The target is a transcriptional repressor from Pseudomonadota, possibly one domain of it: MNADQLIRHAHGRVTPARTRVLTTLLDAERALTHLEVAERLAPAVALDRVTLYRTLDWLVEQALAHRVAGEDRTWRFNASPGGAPAHHAHFNCTRCGQIFCIEALTPALALQLPPDFHAQQIELSIKGLCAGCNPA

The starting binder is a nanobody, numbered sequentially along its chain: ELQLVESGGGLVQAGGSLTVSCAASGFTFSNAMMHWSRQAPGKERELVATILDDGNTYFADTVKGRFTISRDNAKNTLYLQMNSLKPEDTAMYYCARLKIRFGPKWYWGQGTQVTVSG

The predicted pose of the binder on its target:
């Protein structure tokens, strides 16, 4: 499903900003800062900063993207085309600083919560060396 | 359809230099981490160099200081410049990509042979 189809499926208005930003996130192989999104958009049409932030906020509100904070306390964004899973992992590479969302890492964790505690989301943070930074 | 096609291998004297290249298609090359690996006869495949989408590079200790990796995103081409070649560098050299999203998978080219004599 392409960006326009995902936006319509979420009952949103298809706009150039929404399409271009979501397409950039869908095509990325890692989570991107807003500056990195802007840089990847720039050759065609630069969005002003307000429009870019509002577009990213809207995508997160619709669960078409999610945000994660890096070690540098800067938000990064990753596309979530099937909605954010209830359980997912963020792999932080300690050498390059890139953050990878591992959508297929689902509840291998057996958690025992106290009575009347109900989990809505489990977030796993993993630190290590990514494939690019860990030559065999 | 994802394709990685290496070229530029050949016979070179010890101490010489050689550049191999990889033409990539079927994915957004500029967004990808790209790799070179090699396999010598009777040995396991070894990851020798990596270049990230931001241009940062990493090398195996066995080639550090002698090899350079680069990319031309306009031509969808990955390069490995090999200097100060040794007989131990004789191997099939493979262009590689790790696709991370939706089930991580390695993709490899067919390889290009580099033979270092002497």
């Amino acid at each position: 499903m392409n960006a326009d189809q995902l936006i319509r499926h979420a009952h949103g208005r298809v706009t150039p900003a929404r399409t271009r930003v979501l397409t950039t996130l869908l095509d990325a192989e890692r989570a991107l800062t807003h500056l990195e999104v802007a840089e990847r958009l720039a050759p065609a049409v630069a969005l002003d900063r307000v429009t870019l932030y509002r577009t990213l906020d809207w995508l997160v509100e619709q669960a078409l993207a999610h945000r994660v904070a890096g070690e540098d306390r800067t938000w990064r964004f990753n596309a979530s085309p099937g909605g954010a899973p209830a359980h997912h992992a963020h792999f932080n590479c300690t050498r390059c600083g890139q953050i990878f969302c591992i959508e297929a890492l689902t509840p291998a964790l057996a958690l025992q919560l106290p009575p009347d505690f109900h989990a809505q989301q489990i977030e796993l943070s993993i630190k290590g060396l990514c494939a690019g930074c860990n030559p065999a | 359809e994802l394709q990685l096609v290496e070229s530029g291998g050949g016979l070179v004297q010890a101490g010489g230099s050689l550049t191999v290249s990889c033409a990539a298609s079927g994915f957004t090359f500029s967004n990808a981490m790209m790799h070179w690996s090699r396999q010598a006869p009777g040995k396991e495949r070894e990851l020798v160099a990596t270049i990230l989408d931001d241009g940062n590079t990493y090398f195996a200790d066995t080639v550090k200081g002698r090899f350079t990796i680069s990319r031309d995103n306009a031509k969808n081409t990955l390069y490995l410049q090999m200097n100060s070649l040794k007989p131990e560098d004789t191997a099939m050299y493979y262009c590689a990509r790790l696709k991370i999203r939706f089930g991580p998978k390695w993709y490899w080219g067919q390889g290009t042979q580099v033979t270092v004599s002497g």

However plausible they look, the structures and binding effects described here are computed, not measured.

## Candidate 1: I100->F

I100->F is a predicted loss for binding. In the parent, meaning the best design so far, this CDR3 isoleucine rests against the target's F100. The new phenylalanine cannot be placed reliably, so a ring too bulky for the site is only a possible explanation. The parent stays.

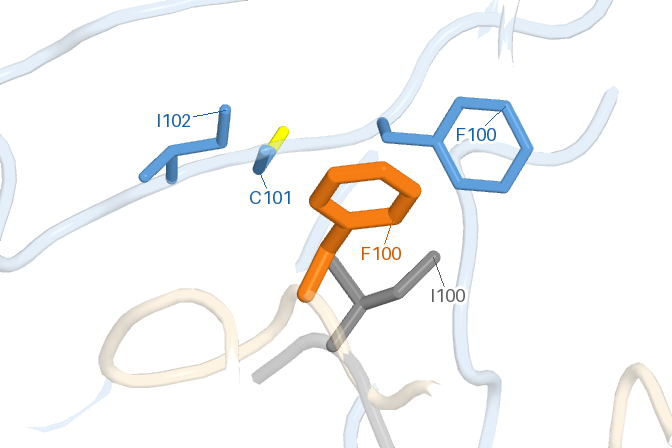
I100->F, with the old side chain in gray, the new one in orange and target F100, C101 and I102 in blue. Only one of the repeated predictions is pictured each time, with dashes for its possible hydrogen bonds; the description keeps to bonds found in a majority of the models.

## Candidate 2: R101->L

Bottom line on R101->L: poorer predicted binding. This CDR3 arginine hydrogen-bonds to the backbone of target A79 and forms a salt bridge with target E103. Leucine's placement is uncertain, but its hydrocarbon side chain can make neither interaction, which probably explains the loss. Arginine is kept.

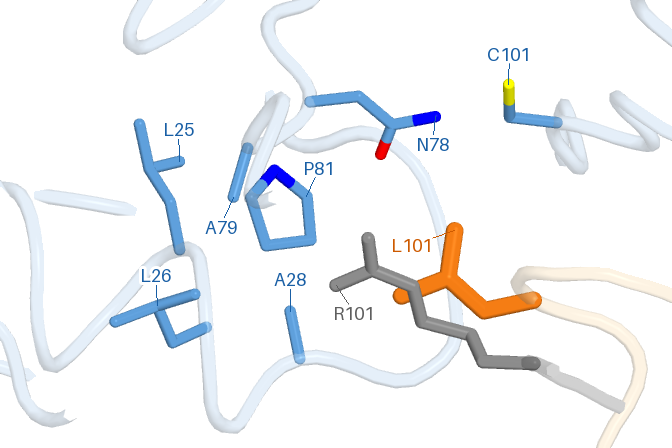
R101->L near target N78, A79, P81 and C101.

## Candidate 3: M33->T

Here's the takeaway for M33->T: predicted binding holds steady. The CDR1 methionine lies against target F100, while the shorter, more polar threonine has no well-defined position. The contacts don't explain why the replacement is tolerated, and the parent keeps methionine.

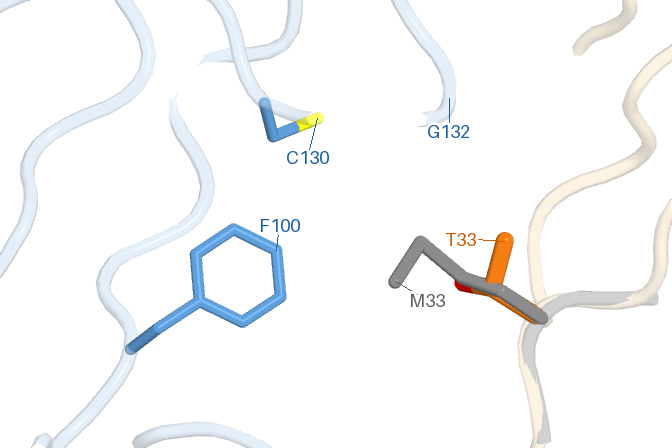
M33->T beside target F100, C130 and G132.

## Candidate 4: N56->R

N56->R is a gain for modelled binding. The CDR2 asparagine makes no lasting target contact, whereas arginine lies along target C96 and hydrogen-bonds to its backbone. Nearby, binder D54 gains a hydrogen bond to target Q98. The longer side chain seems to span a gap that asparagine cannot. This candidate becomes the parent.

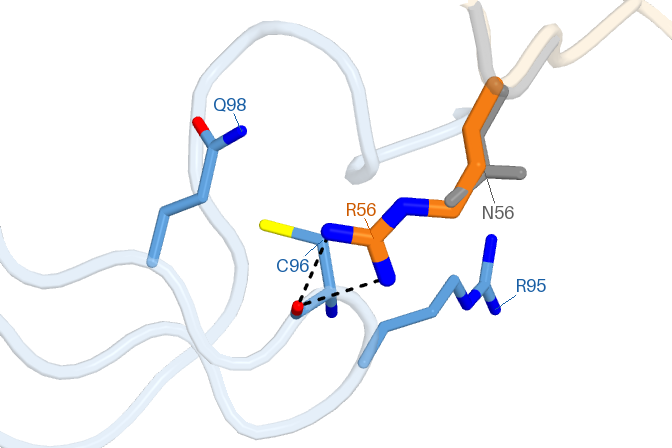
N56->R with target R95, C96 and Q98.

## Candidate 5: D53->Q

Bottom line on D53->Q: far poorer computed binding. The CDR2 aspartate forms salt bridges with target R30 and R40 and a hydrogen bond with target Q98. Glutamine's position is unclear. It can hydrogen-bond, but lacks the negative charge those arginines appear to need. Aspartate stays.

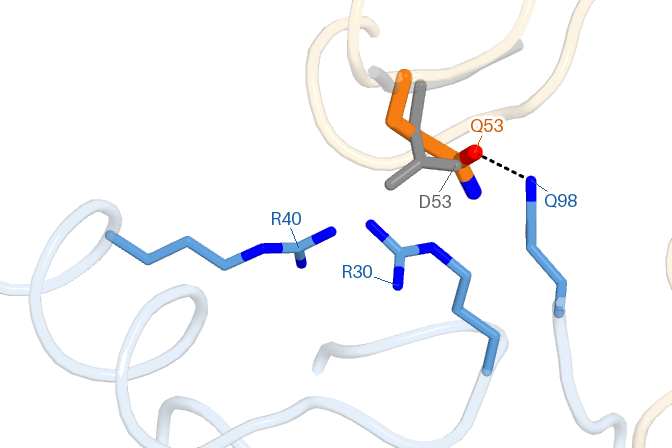
D53->Q with target R30, R40 and Q98.

## Candidate 6: F102->R

The takeaway for F102->R is that expected binding hardly moves. The CDR3 phenylalanine leans on target E103, while arginine only grazes target E103 and A104. Binder R101, however, gains packing and a backbone-to-backbone hydrogen bond with E103, so the effects may cancel. The parent is unchanged.

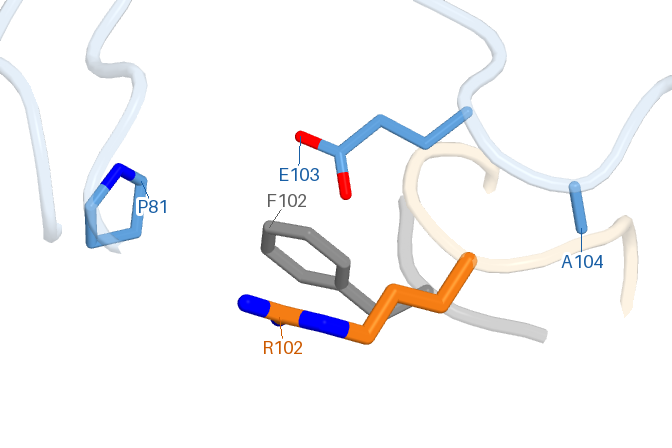
F102->R near target P81, E103 and A104.

## Candidate 7: R56->Q + Y58->N

R56->Q + Y58->N is a predicted loss for binding. In CDR2, glutamine still touches target C96 but drops the hydrogen bond to its backbone. Asparagine trades tyrosine's packing against target R95 and C133 for contact with target G132.

Elsewhere, binder L52 loses target C96, and binder D53 loses its bond to target Q98. New contacts, from binder T50 to target A131 and from the binder's I100 and R101 backbones to target E29, apparently fail to compensate. This pair alone cannot show which replacement is responsible, and the parent stays.

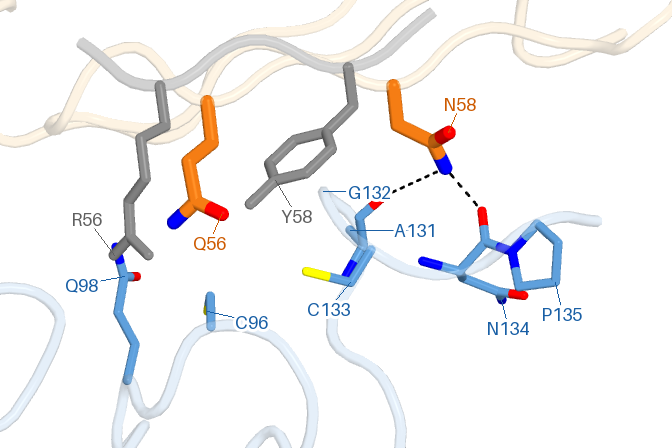
R56->Q + Y58->N with target C96, Q98, G132 and C133.

## Candidate 8: T28->K + G103->D

Bottom line on T28->K + G103->D: improved predicted binding. In CDR1, lysine keeps threonine's packing against target D27 but not its hydrogen bond, and binder N31 also loses a bond to D27. CDR3 position 103 has no consistent target contact before or after.

Meanwhile, binder T50 gains a hydrogen bond to the backbone of target G132, and binder R101 pairs backbones with target E103. The benefit may be indirect, and neither replacement can be credited alone. Both carry forward.

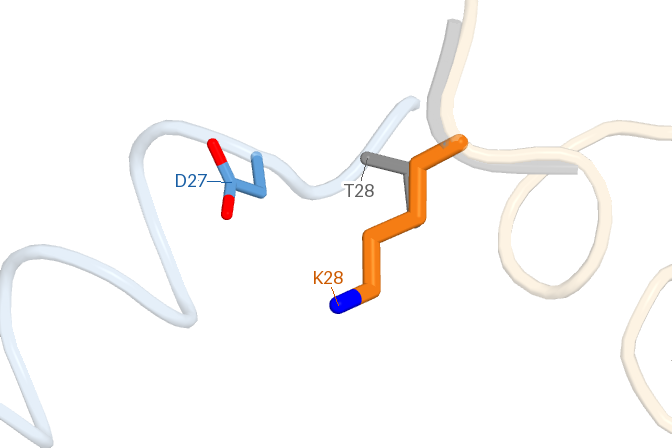
T28->K beside target D27.

## Candidate 9: L98->F

Here's the takeaway for L98->F: modelled binding deteriorates sharply. The CDR3 leucine only brushes target A131, and phenylalanine makes fuller contact there. Yet binder D54 loses its bond to target Q98, binder Y58 leaves target C96, and binder R101 loses its backbone pairing with target E103. The rigid ring may nudge the wider interface out of alignment. Leucine remains.

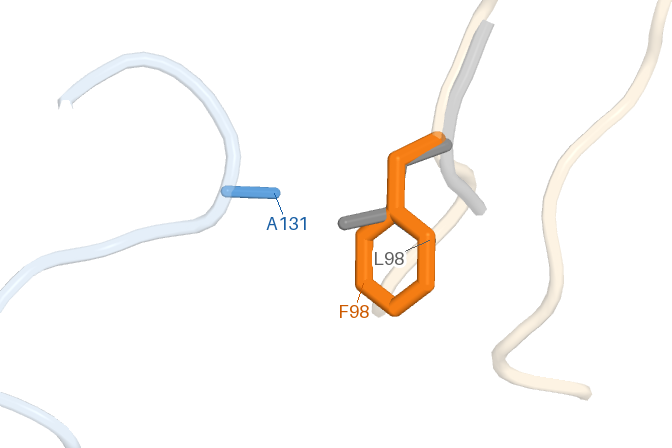
L98->F beside target A131.

## Candidate 10: F59->M + R101->W

F59->M + R101->W is a large loss for computed binding. CDR2 position 59 makes no steady target contact with either side chain. Tryptophan rests on target C101 but gives up arginine's salt bridge with target E103 and its hydrogen bonds to the target backbone at A79, E103 and A104. Binder D54 and F102 also lose their holds on target Q98 and E103, respectively.

Losing arginine is the likelier cause, in line with candidate 2, though F59->M is not tested separately. Neither is kept.

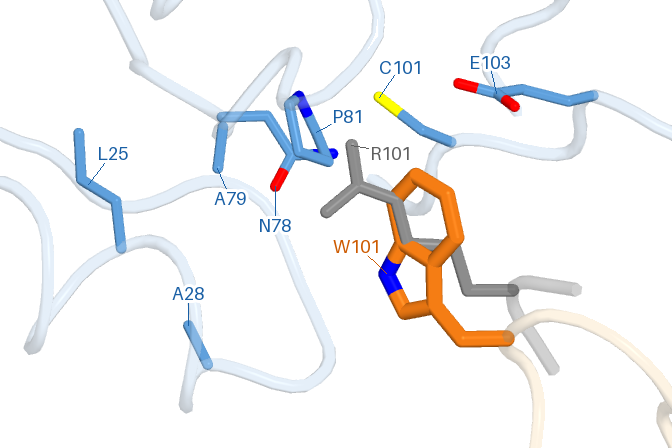
R101->W among target A79, P81, C101 and E103.

## Candidate 11: L52->I

Bottom line on L52->I: much poorer predicted binding. The CDR2 leucine sits against target C96, and isoleucine finds no dependable placement. The two are similar in size and hydrophobicity, but isoleucine branches closer to the backbone, so shape may matter here. The parent keeps leucine.

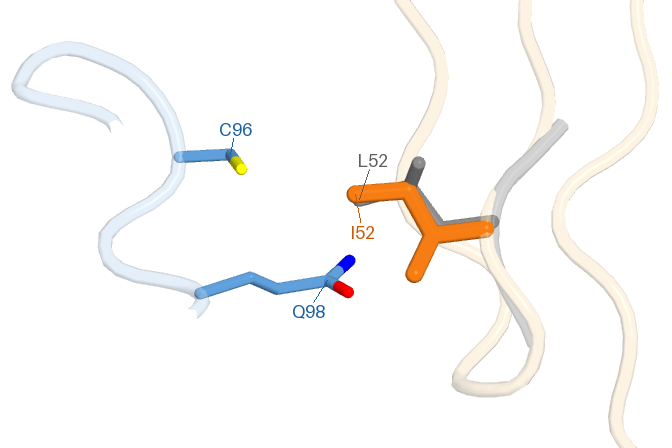
L52->I with target C96 and Q98.

## Candidate 12: T50->Y

For T50->Y, the takeaway is a steep drop in expected binding. The CDR2 threonine nestles against target G132 and hydrogen-bonds to its backbone. Such a close approach to glycine probably leaves no room for a ring, although tyrosine's position is unresolved. Threonine stays.

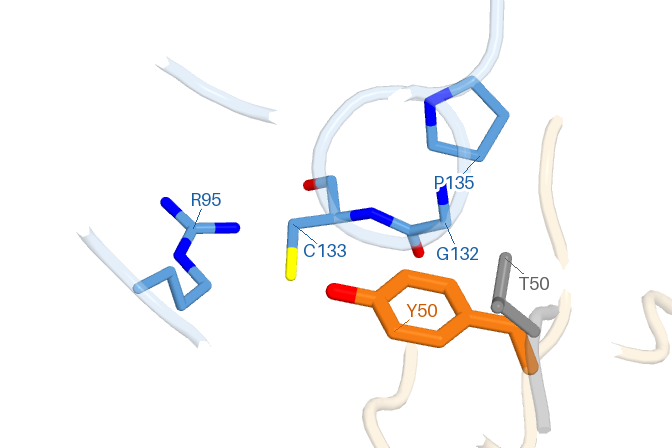
T50->Y near target R95, G132, C133 and P135.

## Candidate 13: Y58->N

Y58->N is a predicted gain for binding. Tyrosine lies against target R95, C96 and C133. Asparagine instead hydrogen-bonds to the backbone of target G132, while binder T50 loses its own bond there. A small amide seems to suit this backbone better than a ring does.

The result also points to R56->Q as the liability in candidate 7, though the parents differ. This candidate becomes the parent.

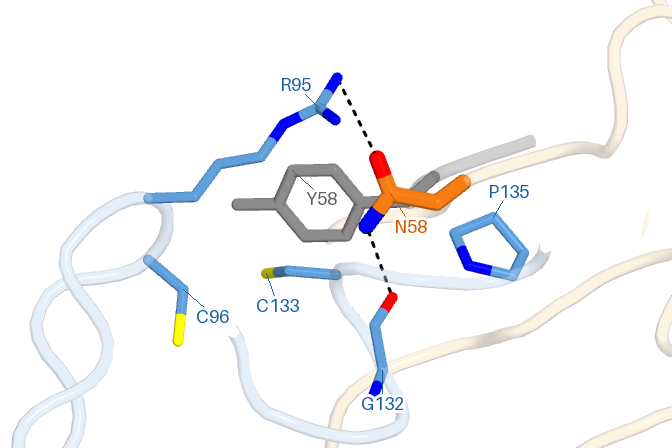
Y58->N with target R95, C96, G132 and C133.

## Candidate 14: L52->R

Bottom line on L52->R: poorer modelled binding. Leucine now touches both target C96 and G132. Arginine keeps the C96 contact and hydrogen-bonds to the G132 backbone, but binder R101 loses its packing against target C101. Together with L52->I, this suggests that leucine's fit matters more than an added hydrogen bond. The parent stands.

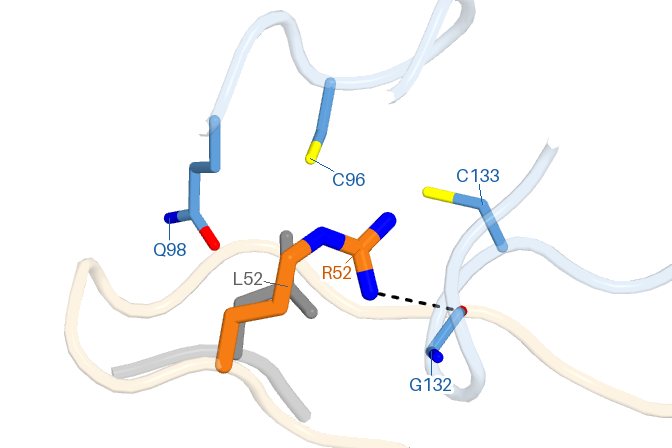
L52->R with target C96, Q98, G132 and C133.

## Candidate 15: N58->L

Here's the takeaway for N58->L: predicted binding deteriorates. Leucine gives up the hydrogen bond to target G132 and, like tyrosine, packs against target R95 and C133. Binder M33, T50 and I100 gain contacts, but binder H35 loses target A131, and binder R101 loses its backbone pairing with target E103 and A104. The site again appears to prefer a compact polar group, and asparagine stays.

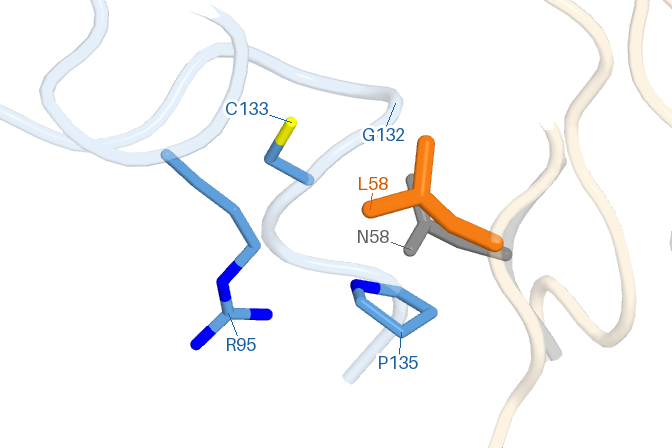
N58->L near target R95, G132, C133 and P135.

## What this target wants

The best design overall is candidate 13, carrying T28->K + N56->R + Y58->N + G103->D: ELQLVESGGGLVQAGGSLTVSCAASGFKFSNAMMHWSRQAPGKERELVATILDDGRTNFADTVKGRFTISRDNAKNTLYLQMNSLKPEDTAMYYCARLKIRFDPKWYWGQGTQVTVSG

It is predicted to bind far better than the start, with moderate confidence in the modelled interface.

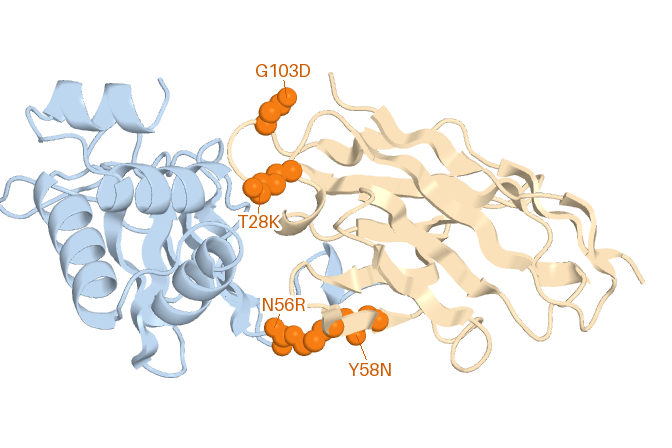
The whole final complex, with the target pale blue, the binder pale orange and side chains that differ from the start as orange spheres.

The predictions favor complementary charges: binder D53 facing target R30 and R40, and binder R101 facing target E103. Binder R97 also pairs with target E29, though it is never varied. They also favor side chains that hydrogen-bond to the target's backbone, with a long arginine at binder position 56 and a compact asparagine at 58.

For packing, the binder does best in the predictions with a small threonine at 50, leucines at 52 and 98, and isoleucine at 100. Positions 33 and 102 tolerate the replacements tried, while K28 and D103 are supported only as a pair. The predictions argue against aromatic rings at 50, 98 and 100, against removing the charge at 53 or 101, and against even a modest change of shape at 52.